The starting design was a 70-residue helical minibinder that laid its first two helices across a mostly loop-built surface of its target, a polymer-forming cytoskeletal protein from Caudoviricetes. All structures and binding changes described here were predicted by computation rather than observed in experiments.

Target sequence: MTSIDSYVQEAGTIDDNVNVVDGGSLVLGGMITGTLVVHQGGNATVNGMVSHLHVLSGGSAELAGTCTGTVTNEGNLRVVGVVSGSLTTAEGAHTSIAAGAIVDGRRH

Starting binder sequence: SSLKEMRKMGLIMIRFLSQAEDDEETVRAMLHTFISMSTEEEQKVVLEVFKEQGKGKFARLMEEVAEEMQ

The binder's nonpolar side chains gathered around target Met31 and Met49. Two salt bridges flanked this patch, joining binder Lys8 to target Asp15 and binder Glu25 to target Arg107. Each step made substitutions in the current lead, meaning the best binder so far, which at first was the starting design.

## Step 1: Ile12Asp + Ala29Asp

Ile12, in helix 1, rested against target Met31 and Thr33, while Ala29, in helix 2, grazed target Thr66, Val82 and Ile102. Predicted binding was sharply reduced, and no reliable bound arrangement emerged. Carboxylates are costly to strip of water, which probably made them poor partners for these uncharged surfaces.

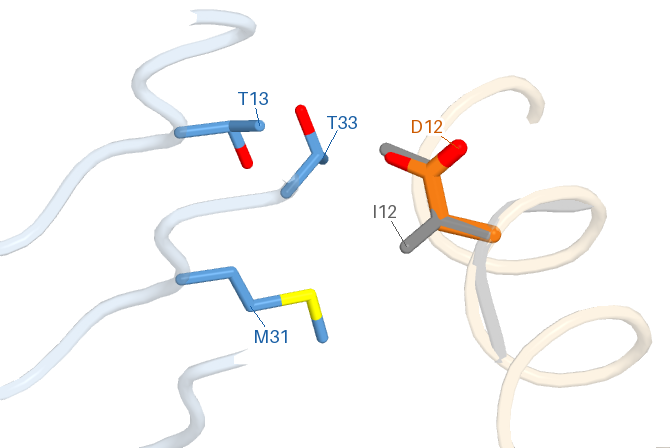
Ile12Asp overlaid on the earlier design's pose, with the old side chain gray, the new one orange, and target Thr13, Met31 and Thr33 blue. Throughout, dashed lines are the polar contacts of just the one model drawn; a bond that most other predictions lack is treated as absent in the text.

## Step 2: Met9Val + Met37Leu

Met9, in helix 1, touched target Met31, and Met37, in helix 2, lay over target Gly29, Gly30, Met31 and Gly48. The pair scored far below the current lead and could not be placed with confidence. Branched side chains may lack methionine's reach and flexibility, though neither substitution was tested alone.

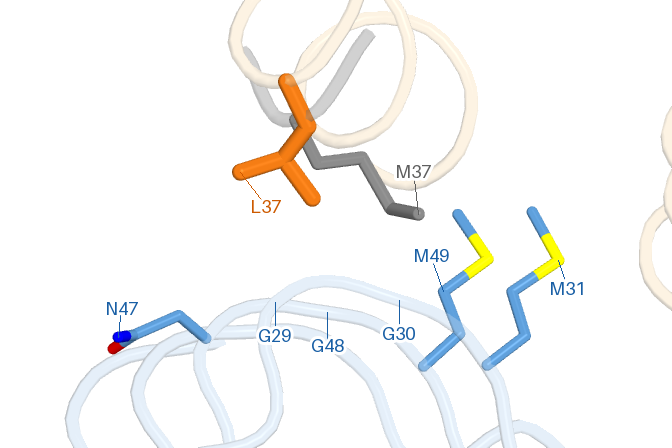
Met37Leu beside target Gly29, Gly30, Met31 and Gly48.

## Step 3: Phe16Gln + Glu25Trp

Phe16, in helix 1, covered target Met49 and Thr68. Glu25, in helix 2, leaned on target Ile102 and paired with Arg107. The substitutions were predicted to destabilize the complex greatly. Gln16 hydrogen-bonded to target Ser51 and Thr68 but left Met49, while Trp25 kept both neighbors without the salt bridge. The new bonds apparently could not repay those losses.

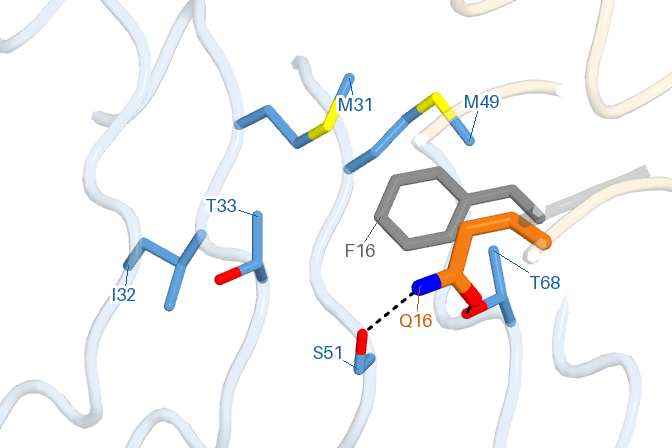
Phe16Gln near target Met49, Ser51 and Thr68.

## Step 4: Phe16Tyr

This substitution added a hydroxyl to the ring lying on target Met49 and Thr68. Predicted binding was essentially unchanged, so Phe16 stayed. Tyr16 gained contact with target Met31 and a hydrogen bond to Ser51, but binder Ile12 and Phe34 slipped off target Thr33 and Met31, respectively, perhaps cancelling the gain.

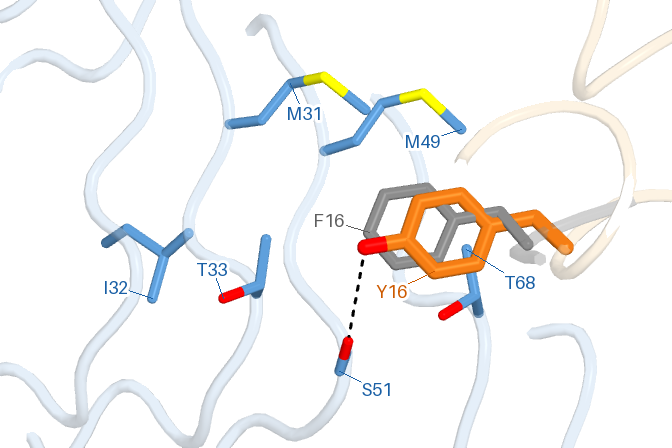
Phe16Tyr among target Met31, Met49, Ser51 and Thr68.

## Step 5: Ala20Gln

Ala20, in helix 1, only brushed target Ser84. Glutamine underperformed it in silico. The longer side chain settled against that serine while binder Met30 lost target Thr66, but these small shifts did not clearly explain the result.

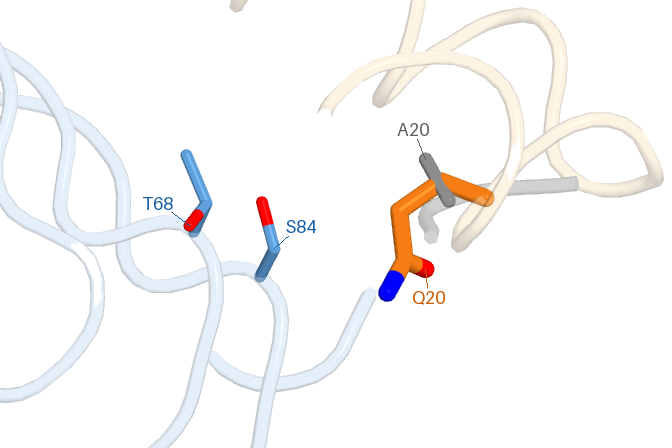
Ala20Gln with target Thr68 and Ser84.

## Step 6: Thr33His

The binder's Thr33, in helix 2, nestled against target Gly48, Met49, Gly65 and Thr66, hydrogen-bonding to the last. Histidine was expected to hurt binding severely, and the modelled placement became uncertain. Glycines let a helix approach closely, probably leaving too little room for a ring.

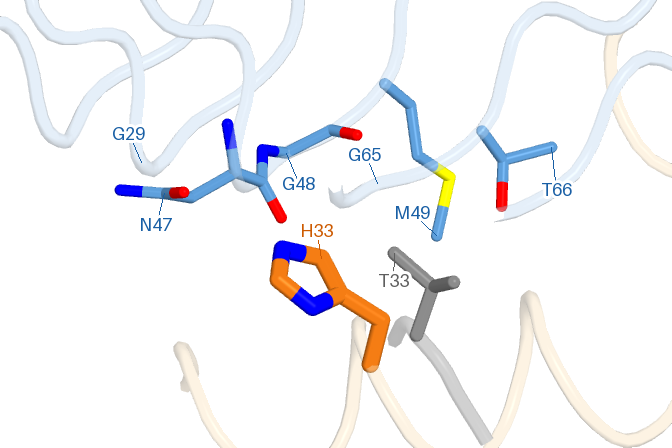
Binder Thr33His facing target Gly48, Met49, Gly65 and Thr66.

## Step 7: Met9Phe + Glu25Asn

Met9 contacted target Met31, and Glu25 met target Ile102 and Arg107. Replacing both greatly reduced predicted binding and left no trustworthy complex to inspect. Neutral asparagine could not preserve the salt bridge, and phenylalanine may have crowded its neighbors; either could have been responsible.

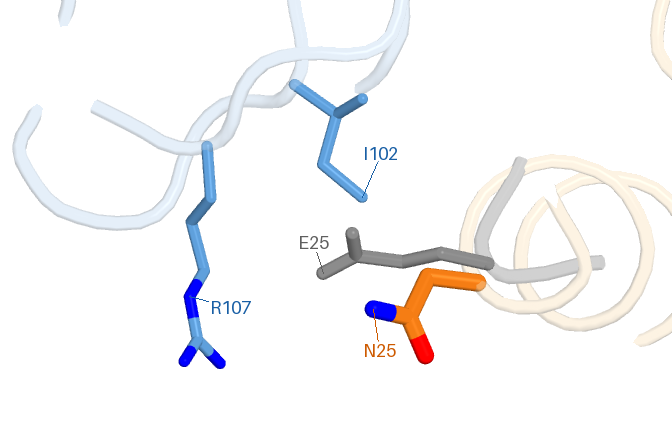
Glu25Asn next to target Ile102 and Arg107.

## Step 8: Met30Leu

Met30, in helix 2, spanned target Thr66 and Thr68. The variant scored below the current lead. Leucine reached both threonines, but binder Met13 and Phe34 lost target Met31, and binder Thr33 fitted less snugly against target Thr66. The branched shape may have nudged the wider interface out of position.

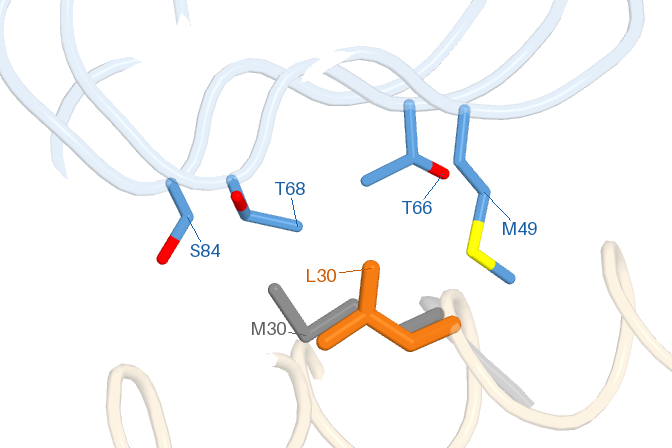
Met30Leu over target Met49, Thr66 and Thr68.

## Step 9: Thr33Glu

Glutamate replaced the binder threonine that bonded to target Thr66 beside Gly48 and Gly65. This was predicted to destabilize the complex strongly, with no dependable binding mode. Together with histidine, it suggested that this site disfavored larger side chains, needed threonine's hydrogen bond, or both.

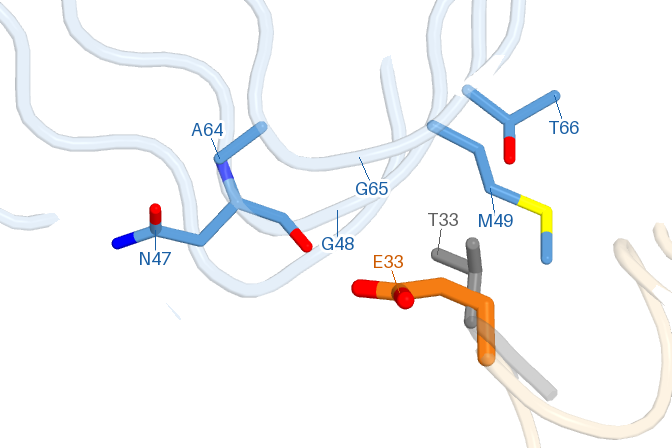
Binder Thr33Glu against target Gly48, Met49, Gly65 and Thr66.

## Step 10: Met13Tyr + Met37Leu

Met13, in helix 1, touched target Met31 and Met49, and Met37 covered the adjoining glycine-rich patch. The variant fell far below the current lead in silico, and its position on the target was unresolved. Both pairs containing Met37Leu had fared poorly, but its partners could have caused that.

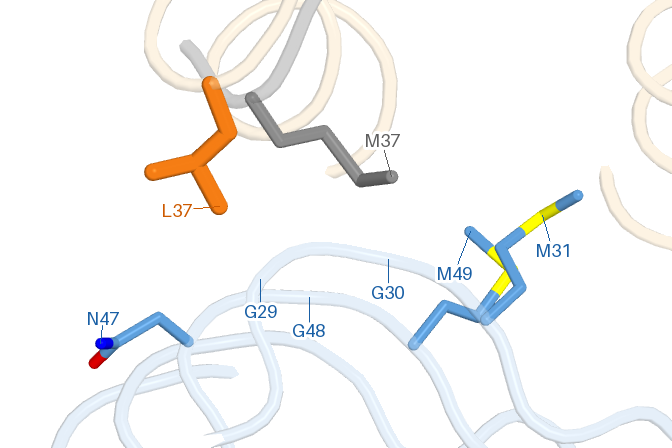
Met37Leu alongside target Gly29, Gly30, Met31 and Gly48.

## Step 11: Asp23Asn

Asp23, in the loop between the first two helices, made only glancing contact with target Gly105. Predicted binding was improved, and this variant became the current lead. Asn23 hydrogen-bonded to the glycine's backbone, although binder Met30 lost target Thr66. Unlike a carboxylate, an amide can donate a hydrogen bond to a backbone carbonyl, a plausible source of the gain.

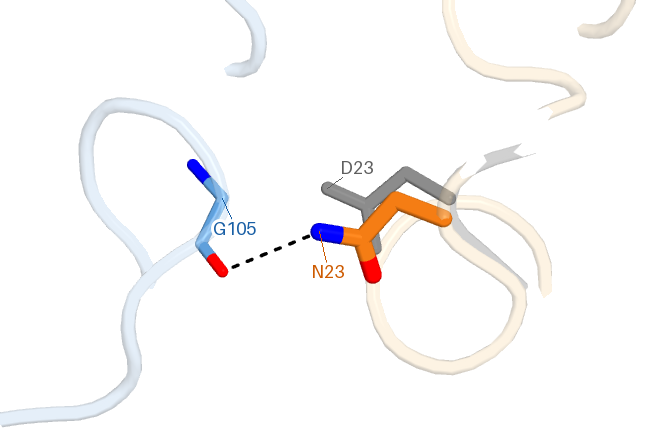
Asp23Asn beside target Gly105.

## Step 12: Arg28Lys

Arg28, in helix 2, had no lasting contact with the target. Lysine scored about level with the current lead and was not kept. It also stayed clear of the target, so exchanging these positive charges presumably mattered little.

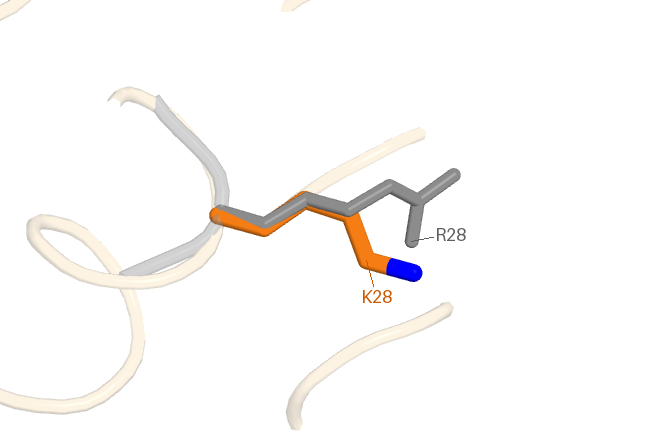
Arg28Lys, with no target residue near enough to draw.

## Step 13: Phe16Trp + Leu47Ala

Phe16 sat on target Met49 and Thr68, whereas Leu47, in helix 3, did not engage the target. The pair was predicted to stabilize the complex greatly, and both joined Asn23 in the current lead.

Trp16 retained the old contacts, spread onto target Met31, Ile32 and Thr33, and hydrogen-bonded to target Ser51 and Thr68. It thus combined the polar partners seen with glutamine and broader packing than tyrosine had offered. Since Ala47 remained off the interface, tryptophan was the likelier contributor, but no variant separated their effects.

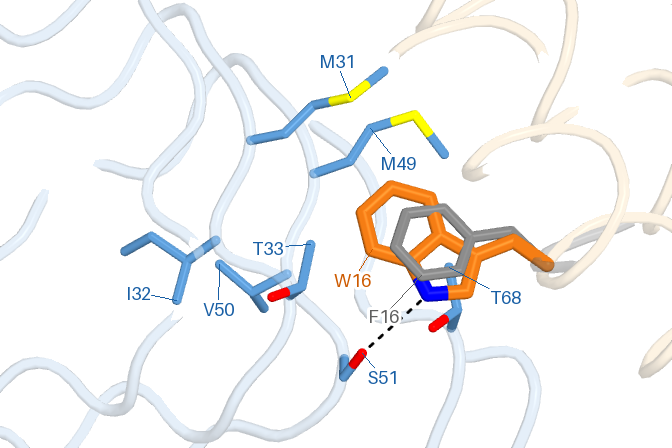
Phe16Trp amid target Met31, Ile32, Thr33, Met49, Ser51 and Thr68.

## Step 14: Ala20Ser

Ala20 still skimmed target Ser84. Serine left predicted binding about unchanged and was not adopted. It touched the same residue just as lightly, its hydroxyl apparently adding nothing useful. Binder Met30 lost a contact it had by then acquired with target Met49, at no evident cost.

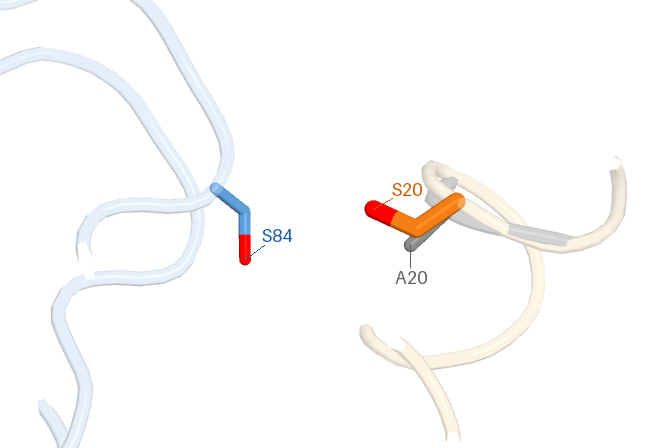
Ala20Ser near target Ser84.

## Step 15: Gln19Glu + Thr26Val

Gln19, in helix 1, had originally hydrogen-bonded to target Thr68 but now only grazed it. Thr26, in helix 2, rested on target Ser84. The pair roughly matched the current lead in silico and was not carried forward. Glu19 disengaged, while Val26 added target Gly105 and binder Ala29 closed onto target Val82. Small gains and losses may have balanced.

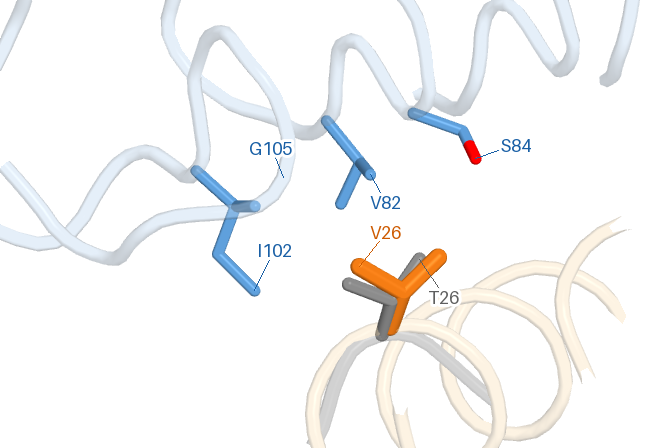
Thr26Val with target Val82, Ser84, Ile102 and Gly105.

## Step 16: Glu25Arg + Phe34Met

Glu25 held the salt bridge to target Arg107, and Phe34, in helix 2, touched target Met31. The substitutions were expected to hurt binding badly. Arg25 lay against target Ile102 and Arg107 and bonded to the Gly105 backbone, but put like charges together. Met34 made no stable contact, and binder Trp16 lost target Thr33. Repulsion and lost packing could each have contributed.

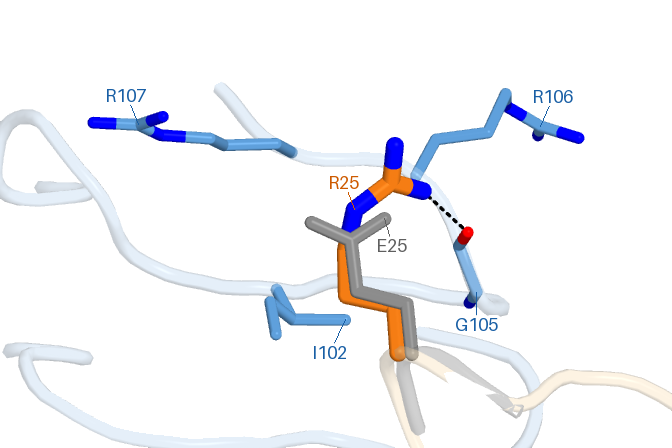
Glu25Arg facing target Ile102, Gly105 and Arg107.

## Step 17: Met13Tyr

Met13, lying against target Met31 and Met49, was this time replaced alone. The variant scored far below the current lead. Tyrosine touched both methionines, yet binder Met30 lost target Met49 and binder Phe34 lost target Met31. The rigid ring may have propped the surfaces apart, which could also have accounted for step 10.

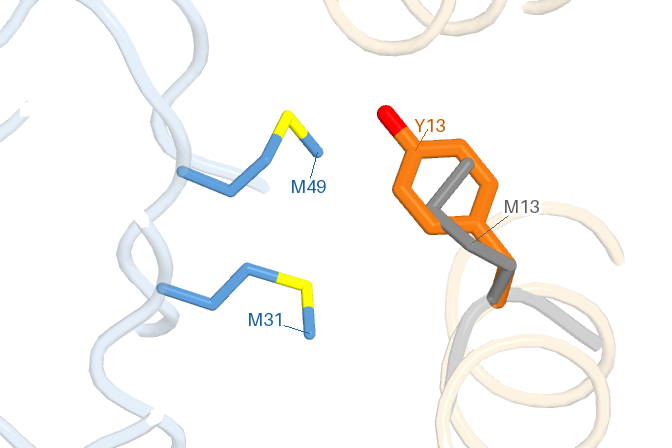
Met13Tyr against target Met31 and Met49.

## Step 18: Met13Trp + Met30Lys

Met13 contacted target Met31 and Met49, and Met30 now bridged target Met49 and Thr68. Predicted binding was greatly reduced, with no convincing bound structure. Tryptophan may have crowded the site much as tyrosine seemed to, while lysine would have brought a charge into largely nonpolar surroundings.

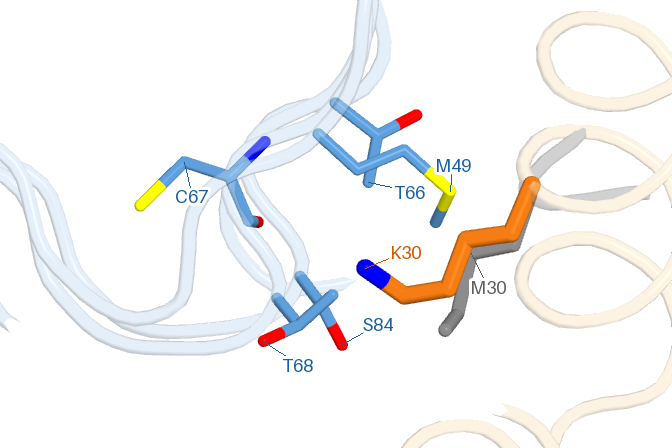
Met30Lys overlaid on the earlier design's pose, near target Met49, Thr66 and Thr68.

## The resulting design

The best design came from step 13 and carried Phe16Trp + Asp23Asn + Leu47Ala. It far outperformed the starting design in silico, and its interface was modelled with confidence.

Final binder sequence: SSLKEMRKMGLIMIRWLSQAEDNEETVRAMLHTFISMSTEEEQKVVAEVFKEQGKGKFARLMEEVAEEMQ

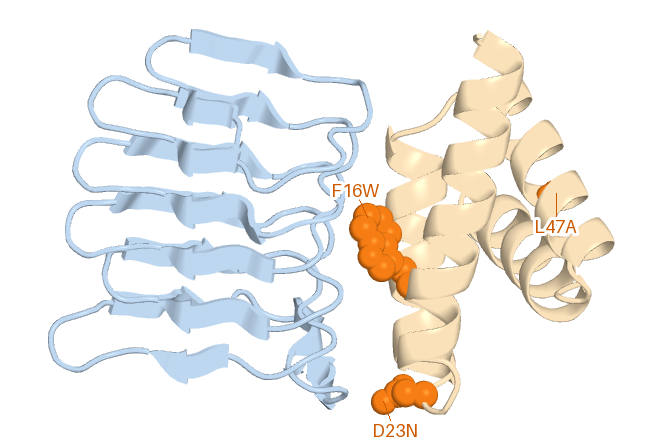
The final complex, with the target pale blue, the binder pale orange, and side chains that differ from the start as orange spheres.

## What this target wants

The predictions favored a nonpolar core around target Met31 and Met49, supplied by binder Met9, Ile12, Met13, Trp16, Met30, Phe34 and Met37. Position 16 did best with a large aromatic able to hydrogen-bond, although tryptophan was only tested alongside Leu47Ala. Flexible methionine was preferred to tyrosine at 13 and to leucine at 30, and binder position 33 favored small, hydroxyl-bearing threonine against the target's glycines.

At the rim, the favored design placed an amide at 23 for the backbone of target Gly105, an acid at 25 for target Arg107, and Lys8, never varied, opposite target Asp15. Binder positions 19, 20, 26 and 28 tolerated conservative substitutions without predicted benefit. The predictions argued against rings at 13, larger residues at 33 and glutamine at 20. Less directly, from paired substitutions, they also discouraged adding charge to the core, replacing the methionines at 9 and 37, and giving up the salt bridge at 25.